# A nanobody against an Oceanospirillaceae thioredoxin

The surface covered by this nanobody ran from a loop near the target's N-terminus, across several strands, to a neighboring helix, and mixed hydrophobic side chains with charged ones. The target was the thiol reductase thioredoxin from Oceanospirillaceae.

Target sequence: MDNTDIRLSSNGHSYPQPLAVAWFSARWCAPCKQLAPIIDRIKSAYQDRLHIEKIDVDDQPELAAEFGVRAVPTLVLISRKKVLSFTVGATPYSELSQWIDRYLDESGN

Starting nanobody: DVQLQESGGGLVQAGGSLRLSCAASGSIDDILALGWWRQAPGKEREFVARIFLLRKISLADSVKGRFTISIDSAENTLALQMNRLKPEDTAVYYCFAFRYRQYWGQGTQVTVSS

Structure prediction before any mutation:
Amino acid sequence: MDNTDIRLSSNGHSYPQPLAVAWFSARWCAPCKQLAPIIDRIKSAYQDRLHIEKIDVDDQPELAAEFGVRAVPTLVLISRKKVLSFTVGATPYSELSQWIDRYLDESGN
Amino acid sequence: DVQLQESGGGLVQAGGSLRLSCAASGSIDDILALGWWRQAPGKEREFVARIFLLRKISLADSVKGRFTISIDSAENTLALQMNRLKPEDTAVYYCFAFRYRQYWGQGTQVTVSS
């Protein structure tokens, strides 16, 4: 079956969705461990304006592949059905905060 | 919130067919991935089939040619058609969705007798 243009519908209801970060990580990944406390600061600073979903690439290798993730850590910004941007590697708090802020108003919040 | 409810599991003889369904409700407009995973007793959960961005279909090698994944947009259901079933296909089958976080159904048992 050709799945082009398949849609799901919530029957016209609008459900809020925060800007989200898919955080691709692995237990064996030292830079991922360096990023963890920075992510905790991001969670505290953005609270309900941002959701962060940690995805272990060994648990979900096919999901990582579909997002084009080839290295960890990788952070992927998501809003609605759109991937907005990504960044690879351990990144300082100020750079992550600026990166997220760039897209907050664009997420349709 | 996405809610997922599987149905259609049961007992079937080897060589037979089953069709699993997963009803999706709630915040489903923005789902990026839908799929099926399975877990046999004492084994790790394993990938079966996925639709990404509601268009790209991927199947595990062990089920290619036998299983088909599809979406009924009118009913908001994800289906898994399972043909030529083998005893090795015996497992609990889970519906999976990714919107901005991971969502799992409760699972439905499929048992294939030899």

All structures and outcomes here were computed, and none was checked by experiment. Numbering is sequential along each chain and follows no antibody scheme. Mutations always refer to the binder, and each mutant was built on the best design so far. The starting nanobody had no reliable pose on the target.

## 1. A33G+R50N

Relative to the starting design, A33G+R50N seemed to disfavor complex formation in the model. It removed a methyl group from CDR1 and a positive charge from CDR2. Neither version docked convincingly, so there were no contacts to explain the decline.

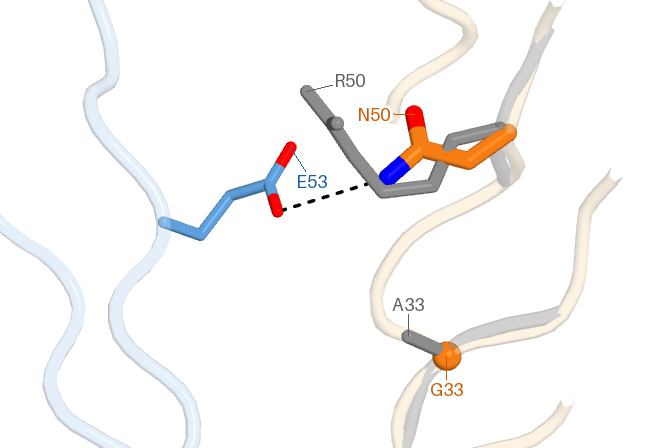
R50N and A33G near target E53, with the old binder laid onto the new pose; in the close-ups, old side chains are gray, new ones orange and target residues blue. Each close-up shows one of several predicted models, with close polar atoms joined by dashes; the description keeps to bonds found in a majority of the models.

## 2. L54V+Y100L

Evaluating L54V+Y100L suggested poorer predicted binding. A CDR2 leucine became shorter and CDR3 lost an aromatic ring. Again no trustworthy pose emerged, which left the cause open, and the starting design stayed in place.

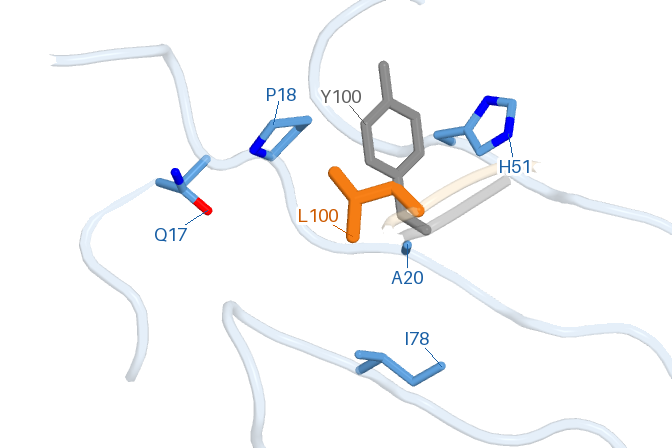
Y100L with target Q17, P18, A20, H51 and I78.

## 3. L32W+R99L

With L32W+R99L, the complex was predicted to form far more readily, and both mutations were carried forward. A defined pose appeared. In CDR1, W32 lay against target F67, I78, K81, K82 and V83 and hydrogen-bonded to the backbone of target R80. In CDR3, L99 only grazed target Q17 and I78.

A broad indole suits such a patch, since it can cover both hydrophobic side chains and the aliphatic stems of lysines. Removing the arginine may also have helped near this basic stretch of the target, and the two effects could not be separated.

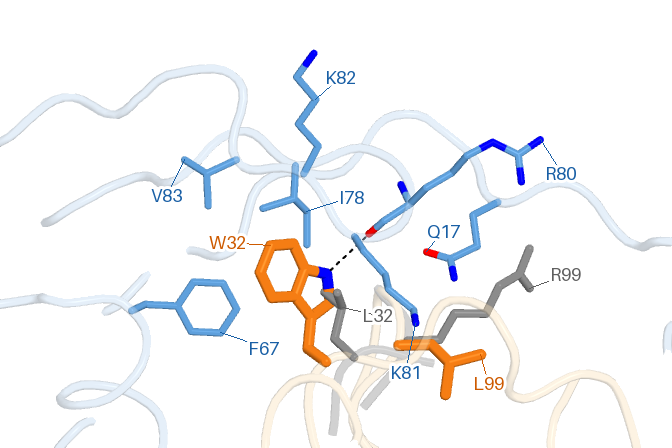
L32W and R99L with target Q17, F67, I78 and R80 to V83.

## 4. D30Y+F96Y

For D30Y+F96Y, the prediction was sharply reduced binding. Binder D30 had rested against target R80, and F96 in CDR3 against target Q60, but the mutant had no dependable pose. Losing an acid beside an arginine could have been costly, as could fitting an extra hydroxyl at position 96.

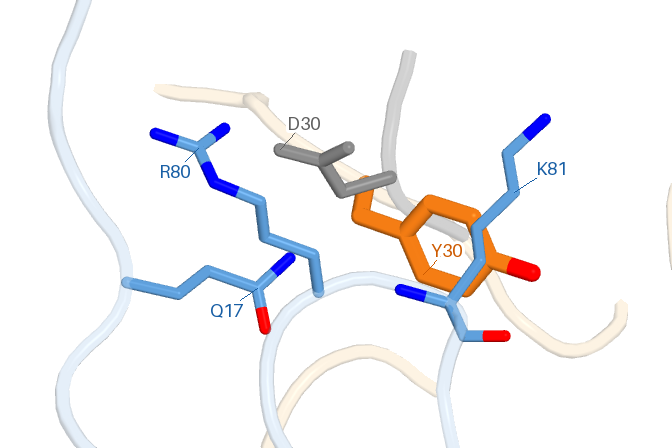
D30Y near target Q17, R80 and K81, with the mutant laid onto the earlier pose.

## 5. W32E+F96D

Against the best design so far, W32E+F96D seemed to strongly disfavor the modelled complex. The aromatic rings that had covered the target's F67/I78 patch and Q60 both became carboxylates, and the pose was lost. Burying charge against nonpolar surface is expensive, and the nearby target lysines apparently offered too little compensation.

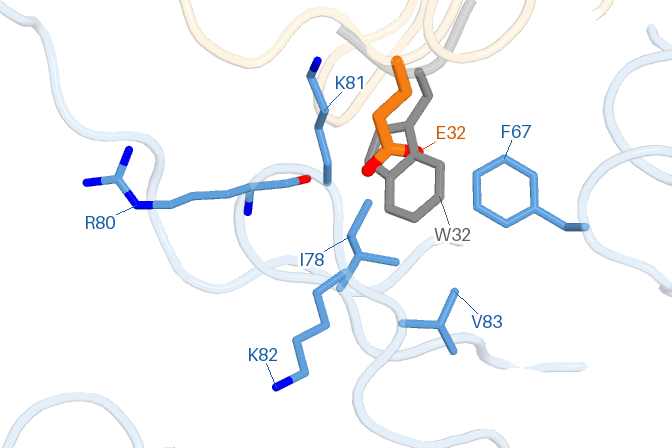
W32E near target F67, I78 and R80 to V83, with the mutant laid onto the earlier pose.

## 6. D30Y+L54S

The calculation for D30Y+L54S suggested poorer binding. Y30 lay against target S14 and K81 instead of R80, while S54 hydrogen-bonded to target E66, where the leucine had made no consistent contact. Binder F52 and S58 reached target E62, and L99 reached target Y15.

In exchange, binder K56 stopped packing on target E66 and binder Q102 lost its hydrogen bond to target Q60. The new contacts apparently did not repay those losses, though they showed that a tyrosine at 30 could coexist with a defined pose.

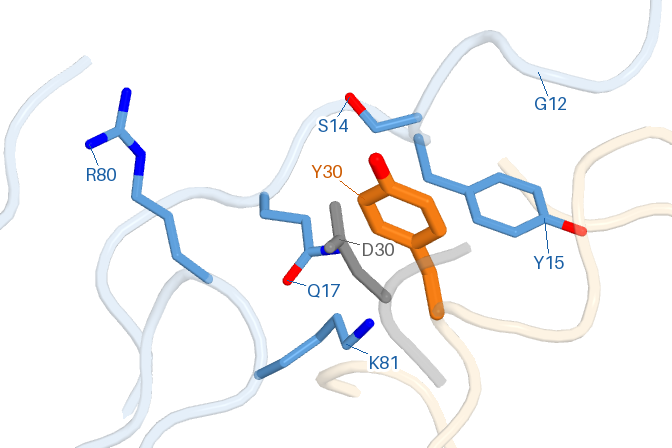
D30Y with target G12, S14, Y15, Q17, R80 and K81.

## 7. D30E+Y100I+R101Y

Carrying D30E+Y100I+R101Y, the binder was expected to form its complex far less readily. No reliable pose remained. Binder Y100 had covered target Q17, P18 and H51, and R101 had lain against target H51 and E53. Removing a flat ring and a positive charge near a glutamate plausibly undermined CDR3, although the longer acid at 30 may have contributed.

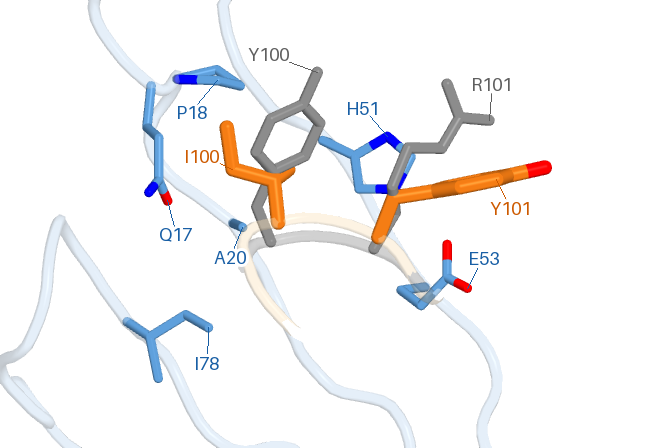
Y100I and R101Y near target Q17, P18, A20, H51, E53 and I78, with the mutant laid onto the earlier pose.

## 8. A33V+K56R

The predicted effect of A33V+K56R was reduced binding. V33 packed on target L63, which the alanine had only brushed. R56 kept the salt bridge to target E66 but lost the lysine's packing against it, and the bond from binder Q102 to target Q60 disappeared. The bulkier pair may have shifted the binder slightly.

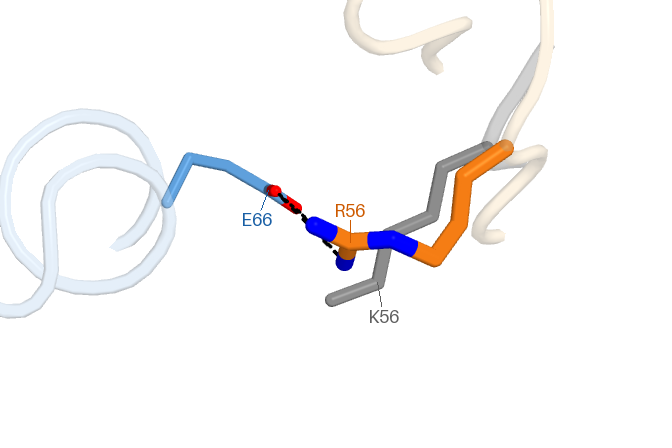
K56R with target E66.

## 9. D30V+F96K+R101P

Compared with the best design so far, D30V+F96K+R101P seemed to weigh heavily against complex formation in the model. The side chains that had met target R80, Q60 and H51/E53 were all replaced, and docking became uncertain. Proline also restricts the backbone and may have distorted CDR3, but any of these changes could have been responsible.

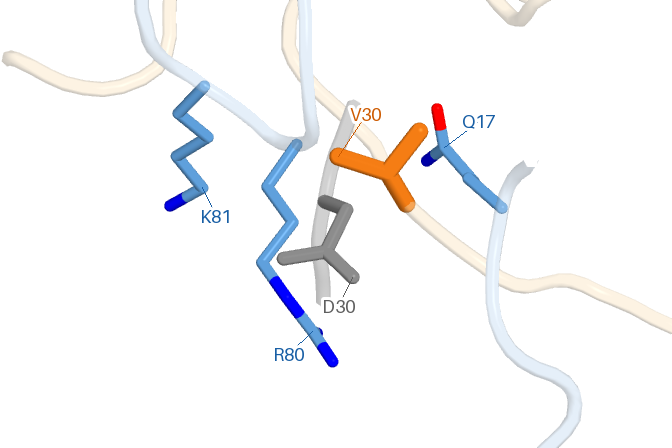
D30V near target Q17, R80 and K81, with the mutant laid onto the earlier pose.

## 10. L54I+L99M

Modelling L54I+L99M suggested much poorer binding. The pose was lost, even though binder L54 had made no persistent contact and L99 had only skimmed target Q17 and I78. The contacts did not explain so large an effect from such conservative changes.

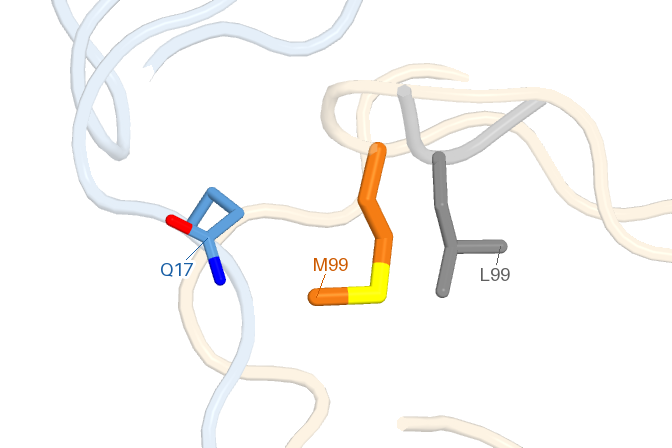
L99M with target Q17.

## 11. D30F+W32Y+L54I

After D30F+W32Y+L54I, the complex was predicted to form much less readily. No credible pose survived. Tyrosine offers less surface than tryptophan for the target's F67/I78 patch, and phenylalanine removed the acid beside target R80. However, L54I had also been present in the previous mutant, so the loss could not be pinned on CDR1.

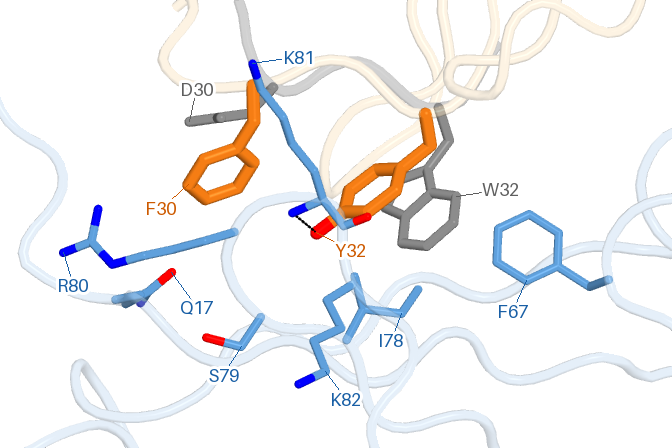
W32Y and D30F with target Q17, F67 and I78 to K82.

## 12. D29W+D30S

The prediction for D29W+D30S was a large drop in binding. The backbone of binder D29 had hydrogen-bonded to target K81, with D30 against target R80, and the mutant could not be placed with confidence. Removing both acids probably weakened the attraction to this basic stretch, or the tryptophan may have reshaped CDR1.

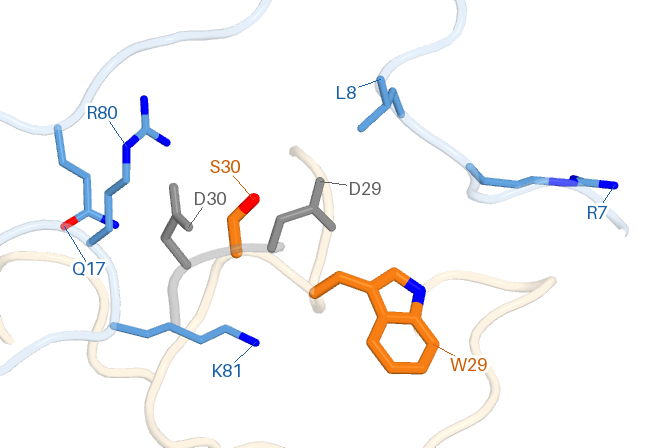
D30S and D29W near target R7, L8, Q17, R80 and K81, with the mutant laid onto the earlier pose.

## 13. I31F+L53N

Relative to the best design so far, I31F+L53N seemed to favor the computed complex, and both mutations were kept. Binder I31 had scarcely reached target K81, whereas F31 packed on target Y15. In CDR2, N53 replaced the leucine's packing on target K81 with a hydrogen bond, a natural match for a lysine.

CDR1 also engaged the target's N-terminal loop. Binder S27 paired backbone to backbone with target H13, while D30 packed on target S14 and bonded to the backbone of Y15. These gains apparently outweighed the loss of hydrogen bonds from binder W32 to target R80 and from binder Q102 to target Q60.

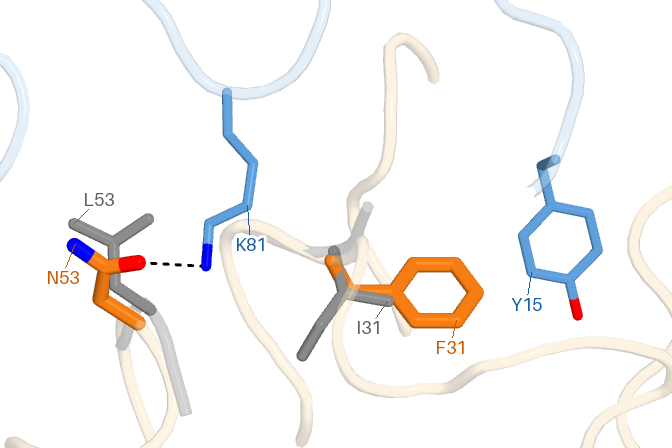
I31F and L53N with target Y15 and K81.

## 14. W32L+K56R

Assessing W32L+K56R suggested far weaker predicted binding. Of the patch the tryptophan had covered, L32 reached only target K81. R56 again kept the salt bridge to target E66 without the packing. Binder S27, D30 and N53 lost their hydrogen bonds to target H13, Y15 and K81, respectively. This fitted the idea that the indole steadied the surrounding loops, although W32L was not tested alone.

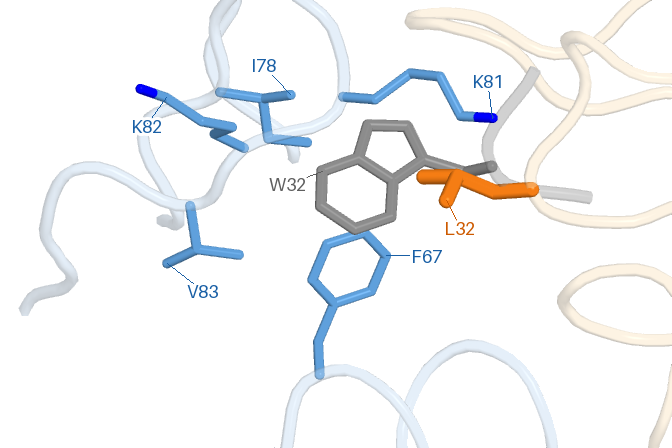
W32L with target F67, I78, K81, K82 and V83.

## 15. F31Y+F52N+R101S

With F31Y+F52N+R101S, the modelled complex formed far less readily. Binder F31 had touched target Y15, F52 had covered L63, E66 and F67 on the target helix, and R101 had met target H51 and E53. The mutant had no secure pose. Small polar residues at 52 and 101 probably could not replace that packing.

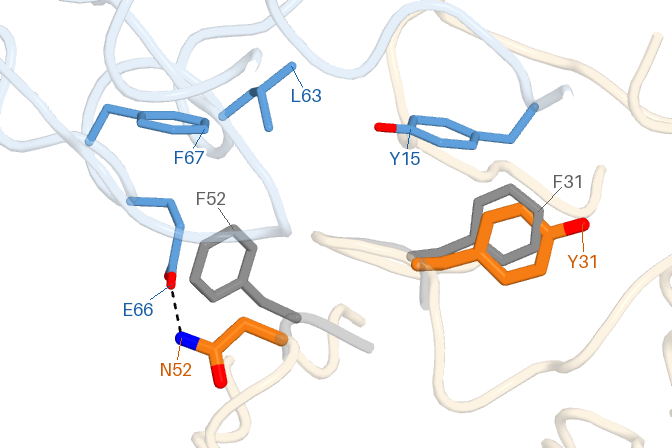
F52N and F31Y with target Y15, L63, E66 and F67.

## 16. G26S+F31Y+R50M

For G26S+F31Y+R50M, the prediction was enhanced binding, and all were carried forward. In CDR1, G26 had made a backbone hydrogen bond to target Y15. S26 instead packed on that ring and bonded to the backbone of target H13. Y31 gave up the phenylalanine's contact with target Y15 and bonded to target K81 through its own backbone. M50 kept the arginine's packing on target E62 without the salt bridge, which was evidently dispensable here.

Binder Q102 regained its bond to target Q60, while binder D30 and L99 stopped packing on target Y15. No single mutation could be credited, but tyrosine at 31 was clearly tolerated in this setting.

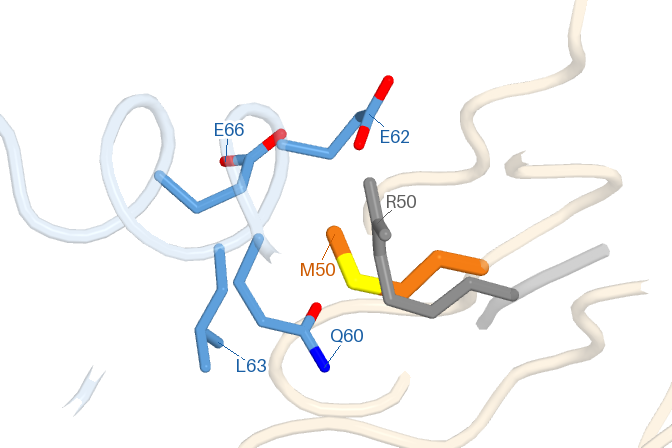
R50M with target Q60, E62, L63 and E66.

## 17. Y31R+F96K

Against the best design so far, Y31R+F96K seemed to strongly disfavor complex formation in the model. Binder Y31 had bonded to target K81 and F96 had packed on target Q60, but the mutant had no reliable pose. An arginine may have been repelled by the target's R80 to K82 stretch, and a lysine would poorly mimic the ring at 96.

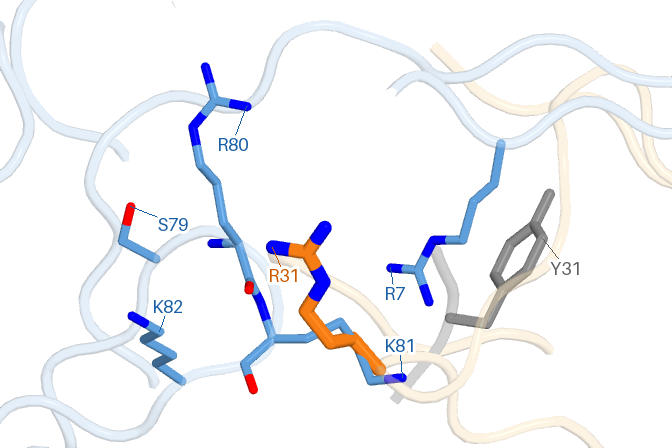
Y31R near target R7 and S79 to K82, with the mutant laid onto the earlier pose.

## The final design

Mutant 16 was the best overall, with a confident modelled interface and far better predicted binding than the start. It carried G26S+I31Y+L32W+R50M+L53N+R99L.

Final nanobody: DVQLQESGGGLVQAGGSLRLSCAASSSIDDYWALGWWRQAPGKEREFVAMIFNLRKISLADSVKGRFTISIDSAENTLALQMNRLKPEDTAVYYCFAFLYRQYWGQGTQVTVSS

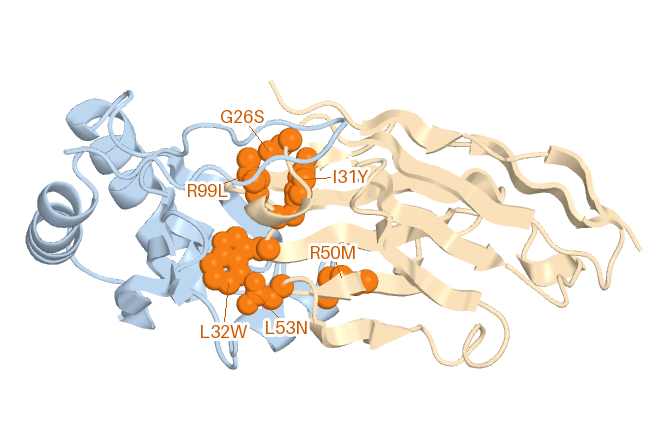
The final complex, with the target pale blue, the binder pale orange and side chains that differ from the start as orange spheres.

## What this target wants from a binder

The predictions favored an aromatic core, with binder W32 on the target's F67/I78/V83 patch, F52 on the helix at L63, E66 and F67, and the unmutated F98 on target I55, L63, F67 and I78. In CDR3, they also favored keeping F96 against target Q60, Y100 over target Q17, P18 and H51, and R101 and Q102 beside target E53.

Around that core, the preferred designs used hydrogen bonds. Binder S26, S27 and D30 engaged target H13 to Y15, while N53 and the backbones of D29 and Y31 held target K81. On the helix's acidic side, binder K56 paired with target E66, and an uncharged M50 sufficed at target E62.

The predictions argued against shrinking or charging the aromatics at 32, 52 and 96, removing the CDR1 aspartates, or replacing K56 or R101. Even mild changes at binder 54 appeared only in mutants that fared worse. Because every mutant combined mutations, these preferences are inferences from combinations, and an added contact alone did not guarantee better predicted binding.